Substitutions in a minibinder against GMP synthase

The target is GMP synthase (glutamine-hydrolyzing).

Target sequence: MERKKCVLIGEVAAEKVKIVQEADAIYREEVAKAGVEGLGQYFAALTNMRSVGVMGDGRNYDYAIALRAVMTSDFMTAESAQLPWEVLQKTTSRIVNEVKGVNRVLYDCTGKPPATIEWE

Starting binder: DDGDVEVEIEVDPDGNVALVTVRKDDGSENEMLIMMPPGSKVTLQIVVDGRVVFDVVIEHDLDNEFEVEVTEN

In silico complex, binder last:
């Protein structure tokens, strides 16, 4: 079993970076406006999951954005935050409508930080 | 063999992103591109076939540098 060390991003498409940055900015704006307290770290992430849409004469595949938030004052014992549903709905609506290339938003409800990534 | 799993972590301190890529020998690949401004820290578990294969810690520090630790299980 091999593992790789950290390297500089040389092949990350500018499109994907722009998408996740725009989505994260919207997320942080809506969290701030709602005055959500007790949040530790929160962020948007982009996966290689694609969501099928219809555009013009053919199918189009857009990205899904995953949102994560944890409620903690330290790094080691955090639980998934219960963000107000209204914040999640507004954030989702803004991301889908304002960030080109995104047609779905997911919230990671995993109860144990750190987030778990499962590969098959 | 099907037991070989590779993880790559690519970072861009100026773009505040980290890209985690997991590749298996069968050609399958999964990516996660994560927003990580300075001062953020993310811990991930990479699970394959129901088992934690890697524990990954990524930190973007206040000096605008990334630190990455990968622990194989």
């Amino acid at each position: 079993m091999e593992r790789k060390k950290c390297v500089l991003i040389g092949e990350v498409a500018a499109e994907k970076v722009k998408i996740v940055q725009e989505a994260d900015a919207i997320y942080r704006e809506e969290v701030a406006k709602a005055g959500v307290e007790g949040l530790g770290q929160y962020f948007a992430a982009l996966t290689n999951m694609r969501s099928v849409g219809v555009m013009g004469d053919g199918r189009n595949y857009d990205y899904a954005i995953a949102l994560r938030a944890v409620m903690t004052s330290d790094f080691m014992t955090a639980e998934s935050a219960q963000l107000p549903w209204e914040v999640l709905q507004k954030t989702t609506s803004r991301i889908v409508n304002e960030v080109k290339g995104v047609n779905r938003v997911l919230y990671d409800c995993t109860g144990k930080p750190p987030a778990t990534i499962e590969w098959e | 063999d099907d037991g070989d799993v590779e993880v790559e972590i690519e970072v861009d301190p100026d773009g505040n992103v980290a890209l985690v890529t997991v590749r298996k020998d069968d050609g399958s690949e999964n990516e996660m591109l994560i927003m990580m401004p300075p001062g953020s820290k993310v811990t991930l578990q990479i699970v394959v076939d129901g088992r934690v294969v890697f524990d990954v810690v990524i930190e973007h520090d206040l000096d605008n540098e990334f630190e990455v630790e990968v622990t194989e299980n």

All structures and outcomes here are computed predictions, not experimental measurements.

Problem 1. How does E31T+M32L+K41I compare with the starting binder?

Solution. It ranks about the same, and the start stays. T31 gives up a salt bridge to target K16, and the binder's first strand loses contacts with target V7 and I9. Meanwhile L32 reaches target T47 and I41 meets target F75, so gains may offset losses.

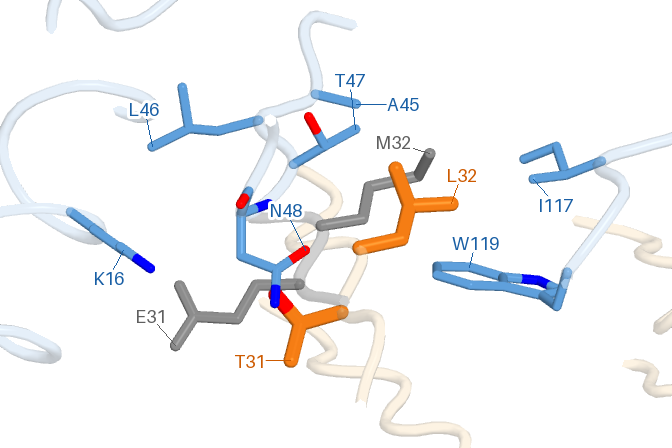
E31T and M32L near target K16, T47, N48 and I117, with old side chains gray, new ones orange and target residues blue. These views use one predicted model apiece and draw its polar contacts as dashes; the text counts only contacts that most of the models share.

Problem 2. What does L19F+K24T do in the binder's second strand?

Solution. The variant ranks worse than the start and cannot be placed reliably on the target. Binder L19 had no stable contact and K24 only grazed target E120, so the contacts do not explain the drop.

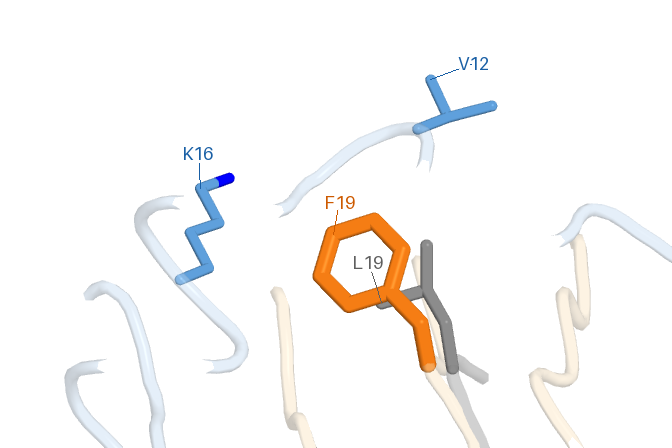
L19F with target V12 and K16.

Problem 3. How does E6R+V11S+V68I fare?

Solution. It scores below the start, with an uncertain binding position. Binder E6 had no consistent partner, but V11 and V68 both rested against target C6, and V11 made backbone hydrogen bonds to target V7 and I9. Serine favors strands less than valine and may loosen that pairing.

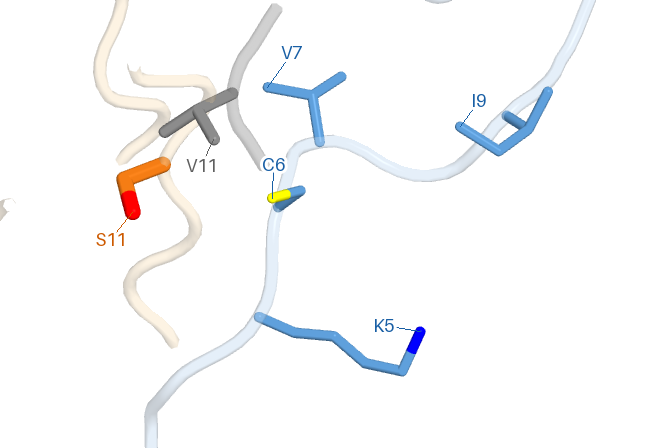
V11S beside target C6, V7 and I9.

Problem 4. What follows from V11Q+E31V+K41I?

Solution. By the model, this design is less likely to bind, and its placement is unresolved. E31V removes the charge that paired with target K16. Trial 1 tolerated both that loss and K41I, which casts suspicion on V11Q without isolating it.

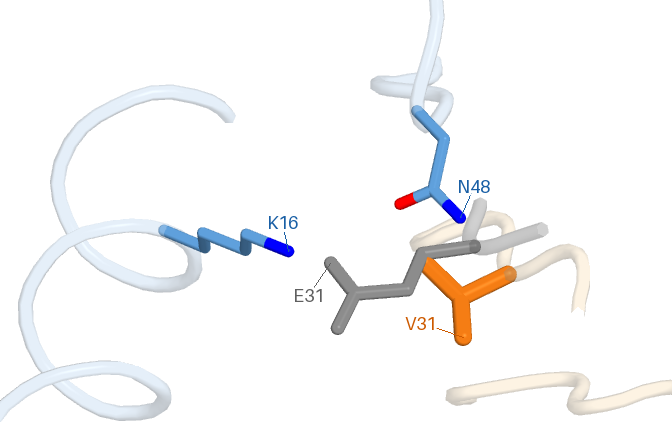
E31V with target K16 and N48.

Problem 5. Where does S40T+T43F+E72D rank?

Solution. It ranks better and becomes the best design so far. Binder T43 touched target P114 and bonded to the A115 backbone; the new phenylalanine instead lies against target F75. Binder D72 gains a salt bridge to target R3, while position 40 still only brushes target Q41. The aromatic contact and charge pair plausibly outweigh some lost first-strand contacts.

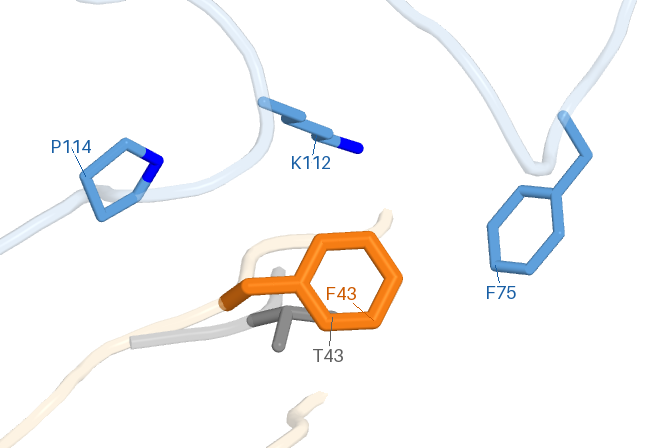
T43F near target F75, K112 and P114.

Problem 6. What does adding E31Q+M35A do?

Solution. The design scores roughly level with the best so far, and neither substitution is kept. Q31 retains backbone pairing with target N48 but loses the K16 salt bridge. A35 stays bonded to target A44 and close to D24, trading target Q21 for V20.

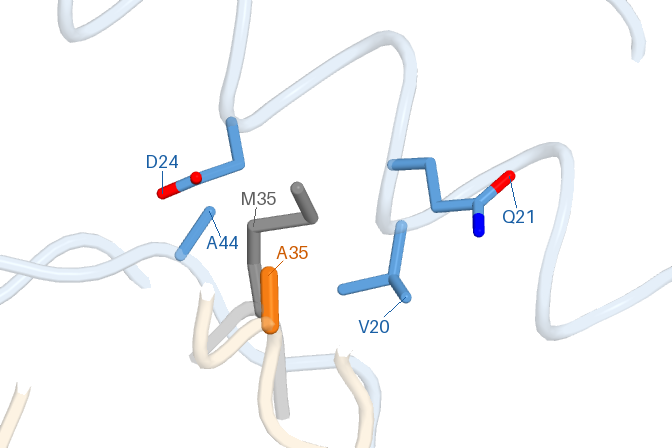
M35A among target V20, Q21, D24 and A44.

Problem 7. How does G3L+E6L+M35A compare?

Solution. It scores far above the best design so far, and all three substitutions carry forward. Binder L3 only skims target M1 and E2, L6 touches target K4 as the glutamate did, and A35 repeats its contacts from trial 6. These small shifts do not explain so large a gain. Perhaps the leucines help settle the first strand, or E31Q earlier masked a benefit of alanine.

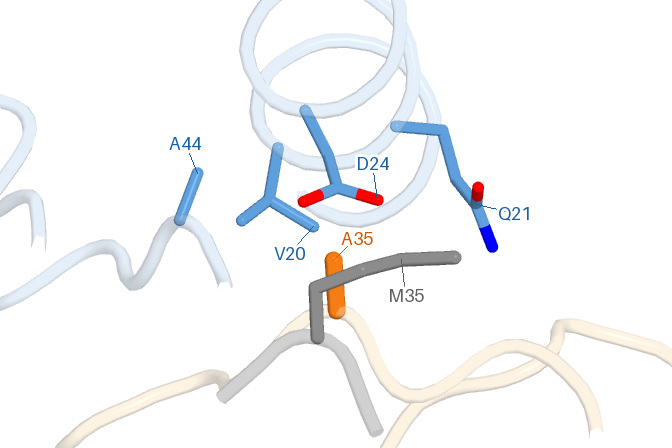
M35A facing target V20, Q21, D24 and A44.

Problem 8. What happens with V11R+A35T+K41I?

Solution. The variant ranks far worse, and no trustworthy complex emerges. In the best design so far, binder V11 pairs with the backbone of target L8 and G10 and leans on I9, while binder A35 fits against the target helix at V20 and D24. A long, charged arginine or a branched threonine could disturb these sites.

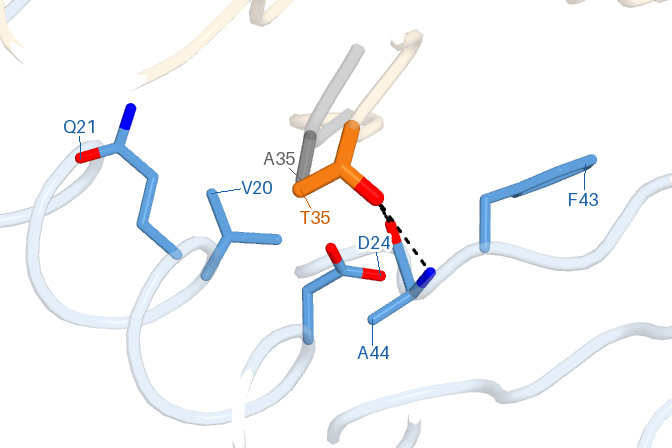
A35T near target V20, D24 and A44.

Problem 9. How does N16D+Q45I+V48G turn out?

Solution. Binding becomes far less likely, by the model. This is despite I45 gaining contact with target P114 and A115 and a backbone bond to I117. Binder position 16 remains marginal, and G48 loses faint contacts with target M1 and W119. The contacts offer little explanation; glycine may destabilize the binder's fourth strand.

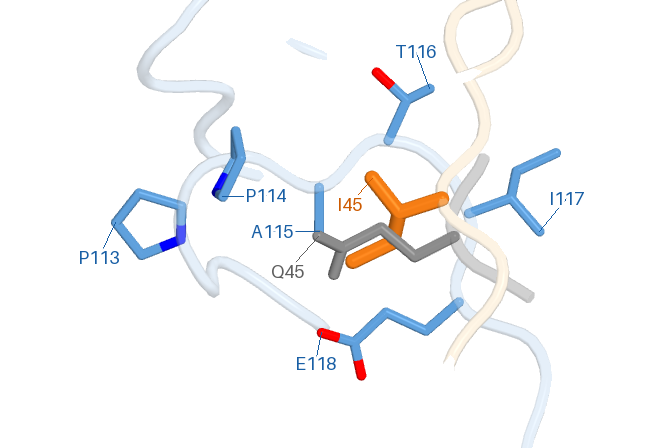
Q45I alongside target P114, A115 and I117.

Problem 10. What is the effect of V11Q+M32L+K41I?

Solution. It scores far below the best design so far. Q11 loses the backbone bonds to target L8 and G10 and hardly reaches I9, whereas L32 adds target T47 and I41 keeps its bond to target Q41. Since M32L and K41I were tolerated in trial 1, on an earlier design, losing the valine is the likeliest cause.

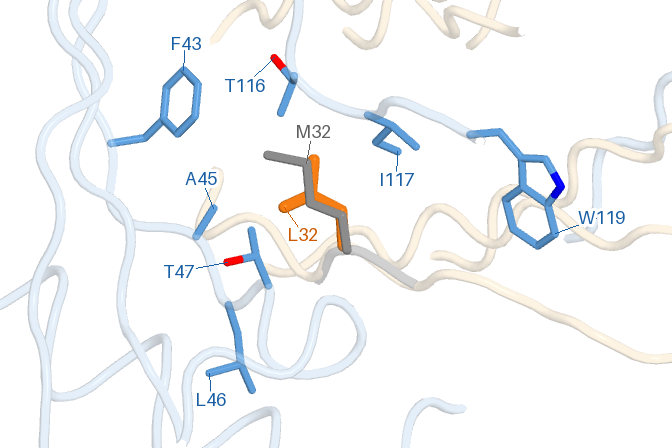
M32L with target A45, T47 and I117.

Problem 11. Where does V7P+T40S land?

Solution. It ranks worse. Binder V7 paired with the backbone of target K4 and C6, and P7 makes no lasting contact. Proline lacks the amide hydrogen that strand pairing uses, which probably matters more than the change at peripheral position 40.

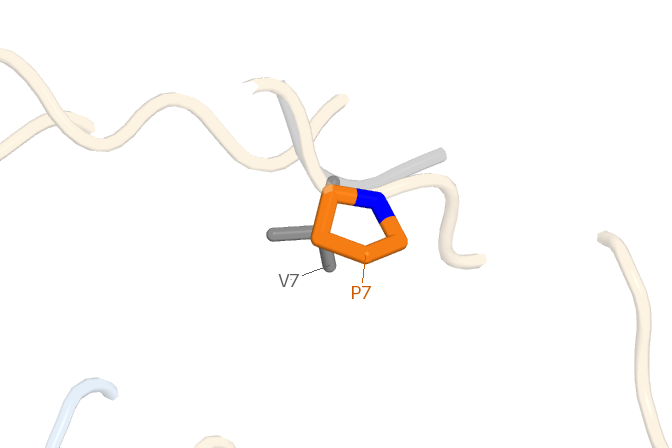
V7P, with the old binder laid onto the new pose and no target residue near enough to draw.

Problem 12. How does E31S+V70Y fare?

Solution. The model makes it less likely to bind. S31 keeps backbone pairing with target N48 but loses packing there and the salt bridge to K16. Binder position 70 shifts from target K5 to C6. Trials 1 and 6 lost that bridge without a net penalty, so the reduced packing or the bulky tyrosine may be responsible.

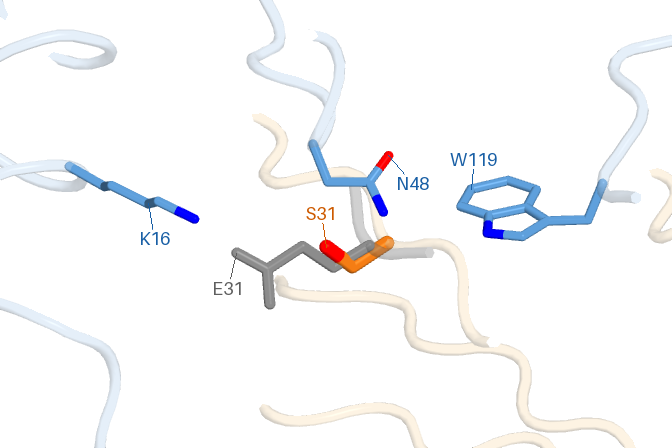
E31S near target K16, N48 and W119.

Problem 13. What does D4K+G15T+L33A do?

Solution. This combination ranks far worse. Binder L33 nestled among target V12, K16, V17 and V20; alanine retains only the backbone bond to target L46. Uncovering that largely nonpolar patch is a likely cost. Binder K4 also loses touch with target E2 despite its complementary charge, while T15 adds contact with target V17.

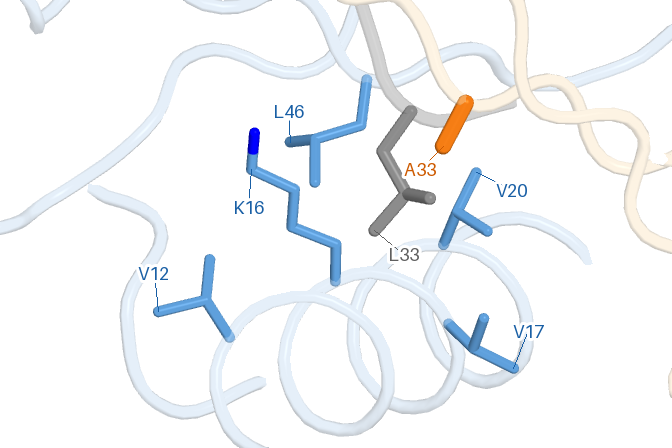
L33A with target V12, K16, V17, V20 and L46.

Problem 14. How does K41V+F43P+L44F compare?

Solution. It scores below the best design so far. The contacts do not show why: V41 adds packing against target Q41, P43 touches target F75 as well as P114, and binder position 44 stays at the fringe. Proline may strain the binder's fourth strand.

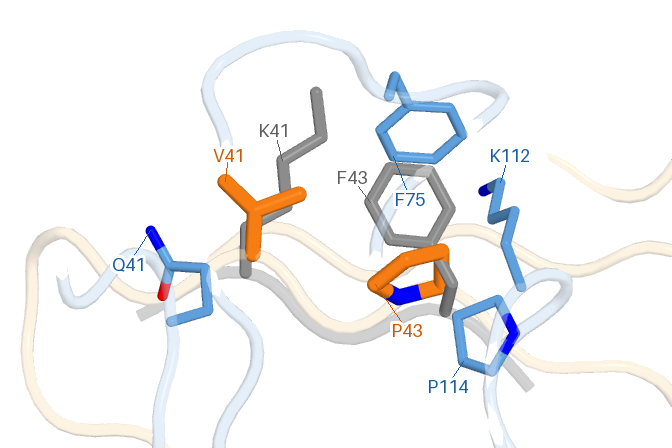
F43P and K41V near target Q41, F75 and P114.

Problem 15. What does E10V do alone?

Solution. It ranks better and is kept. Binder position 10 still touches target L8 and exchanges target V12 for G10. Here the credit belongs to one substitution, probably because valine favors a strand and suits the target's nonpolar leucine better than a charged glutamate does.

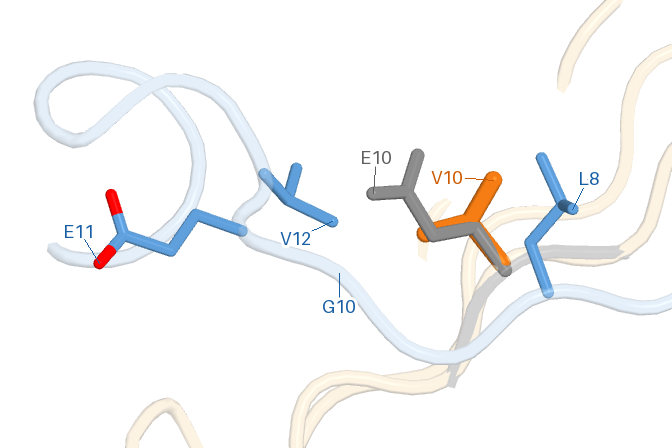
E10V beside target L8, G10, E11 and V12.

Problem 16. What follows from D2L+I34Y?

Solution. The design is more likely to bind, by the model, and becomes the best so far. Y34 keeps the isoleucine's contact with target F43 and extends to target A45, while L2 gives up a hydrogen bond to target M1. Broader coverage by the aromatic ring is a plausible reason, though neither substitution is tested alone.

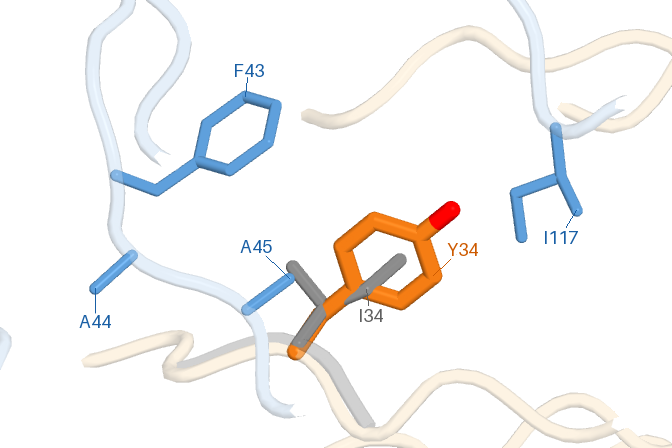
I34Y with target F43, A44, A45 and I117.

Problem 17. Where does N16F+F54S rank?

Solution. It ranks far worse. Binder F54 lay against target R3 and K5, and serine holds neither. The binder's first strand also loses backbone bonds to target E2 and K4. Binder position 16 remains a glancing neighbor of target Q21, which suggests that the ring at 54 helps hold the target's N-terminal strand in place.

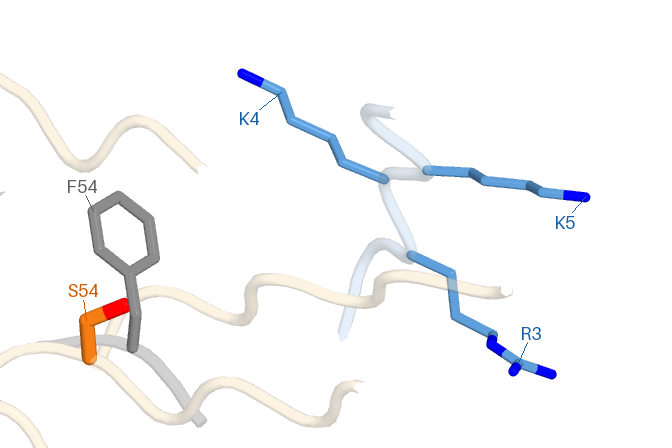
F54S near target R3, K4 and K5.

Problem 18. How does F43V+V68H turn out?

Solution. The pair scores below the best design so far. Binder F43 spanned target F75, M76 and P114, whereas valine merely brushes target A115. H68 keeps the contact with target V7. Lost hydrophobic packing is the apparent cost, though a polar histidine beside valine may contribute.

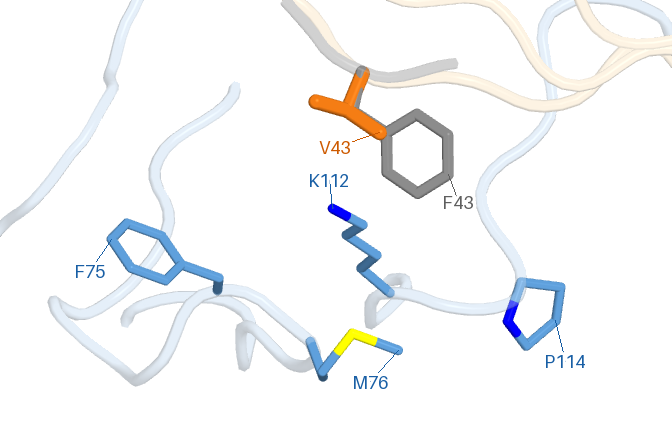
F43V with target F75, M76 and P114.

Problem 19. What is the effect of L33F+K41S+V47M?

Solution. By the model, it is far less likely to bind. F33 stays on the target helix, gaining target V17 but losing packing against L46. S41 preserves the lysine's contacts, M47 loosens from target E118, and binder F43 slips off target M76. The larger ring at 33 may shift the fit, but these modest changes leave the size of the drop unexplained.

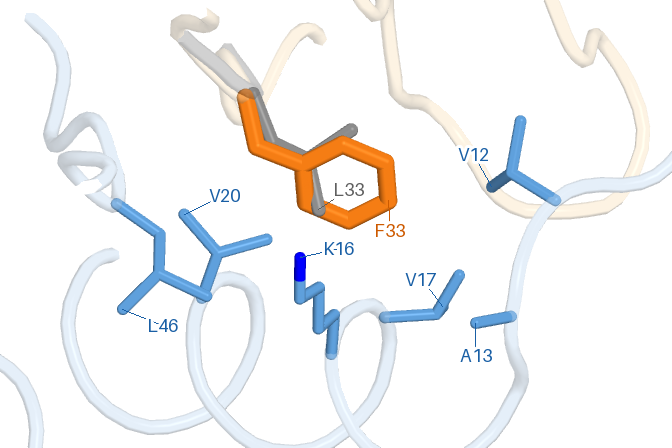
L33F among target V12, K16, V17, V20 and L46.

The best design overall comes from trial 16 and ranks far better than the start, with a confidently predicted interface. It carries D2L+G3L+E6L+E10V+I34Y+M35A+S40T+T43F+E72D.

Final binder: DLLDVLVEIVVDPDGNVALVTVRKDDGSENEMLYAMPPGTKVFLQIVVDGRVVFDVVIEHDLDNEFEVEVTDN

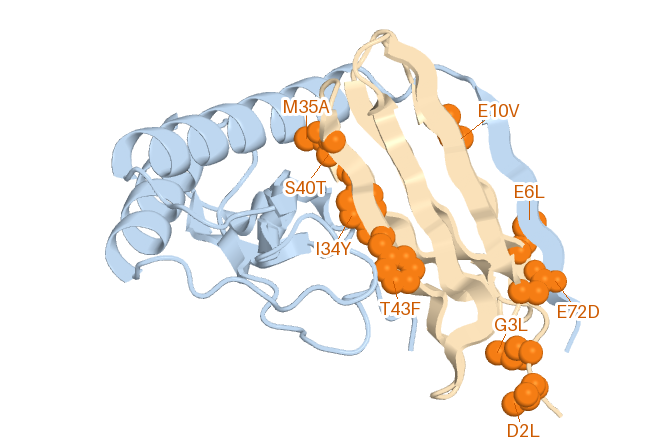
The final complex, with the target pale blue, the binder pale orange and side chains that differ from the start as orange spheres.

The predictions favor a binder that pairs its strands with the target's backbone. Binder V5, V7, I9 and V11 run along target E2 to G10, while binder E31, L33 and A35 pair with target N48, L46 and A44. Strand-forming nonpolar residues suit the first stretch, particularly valine at 7, 10 and 11.

Around that pairing, the favored binder has leucine at 33 against the target helix, a small alanine at 35, and aromatic rings at 34, 43 and 54. These rings meet target F43 and A45, target F75, M76 and P114, and target R3 and K5, respectively. Acidic binder residues at 31 and 72 find target K16 and K5, although the bridge to K16 appears dispensable.

The predictions argue against polar or charged residues at binder position 11, proline or glycine substitutions within the interface strands, alanine or phenylalanine at 33, and small replacements for the rings at 43 and 54. Apart from E10V, these preferences are inferred from substitutions made in groups.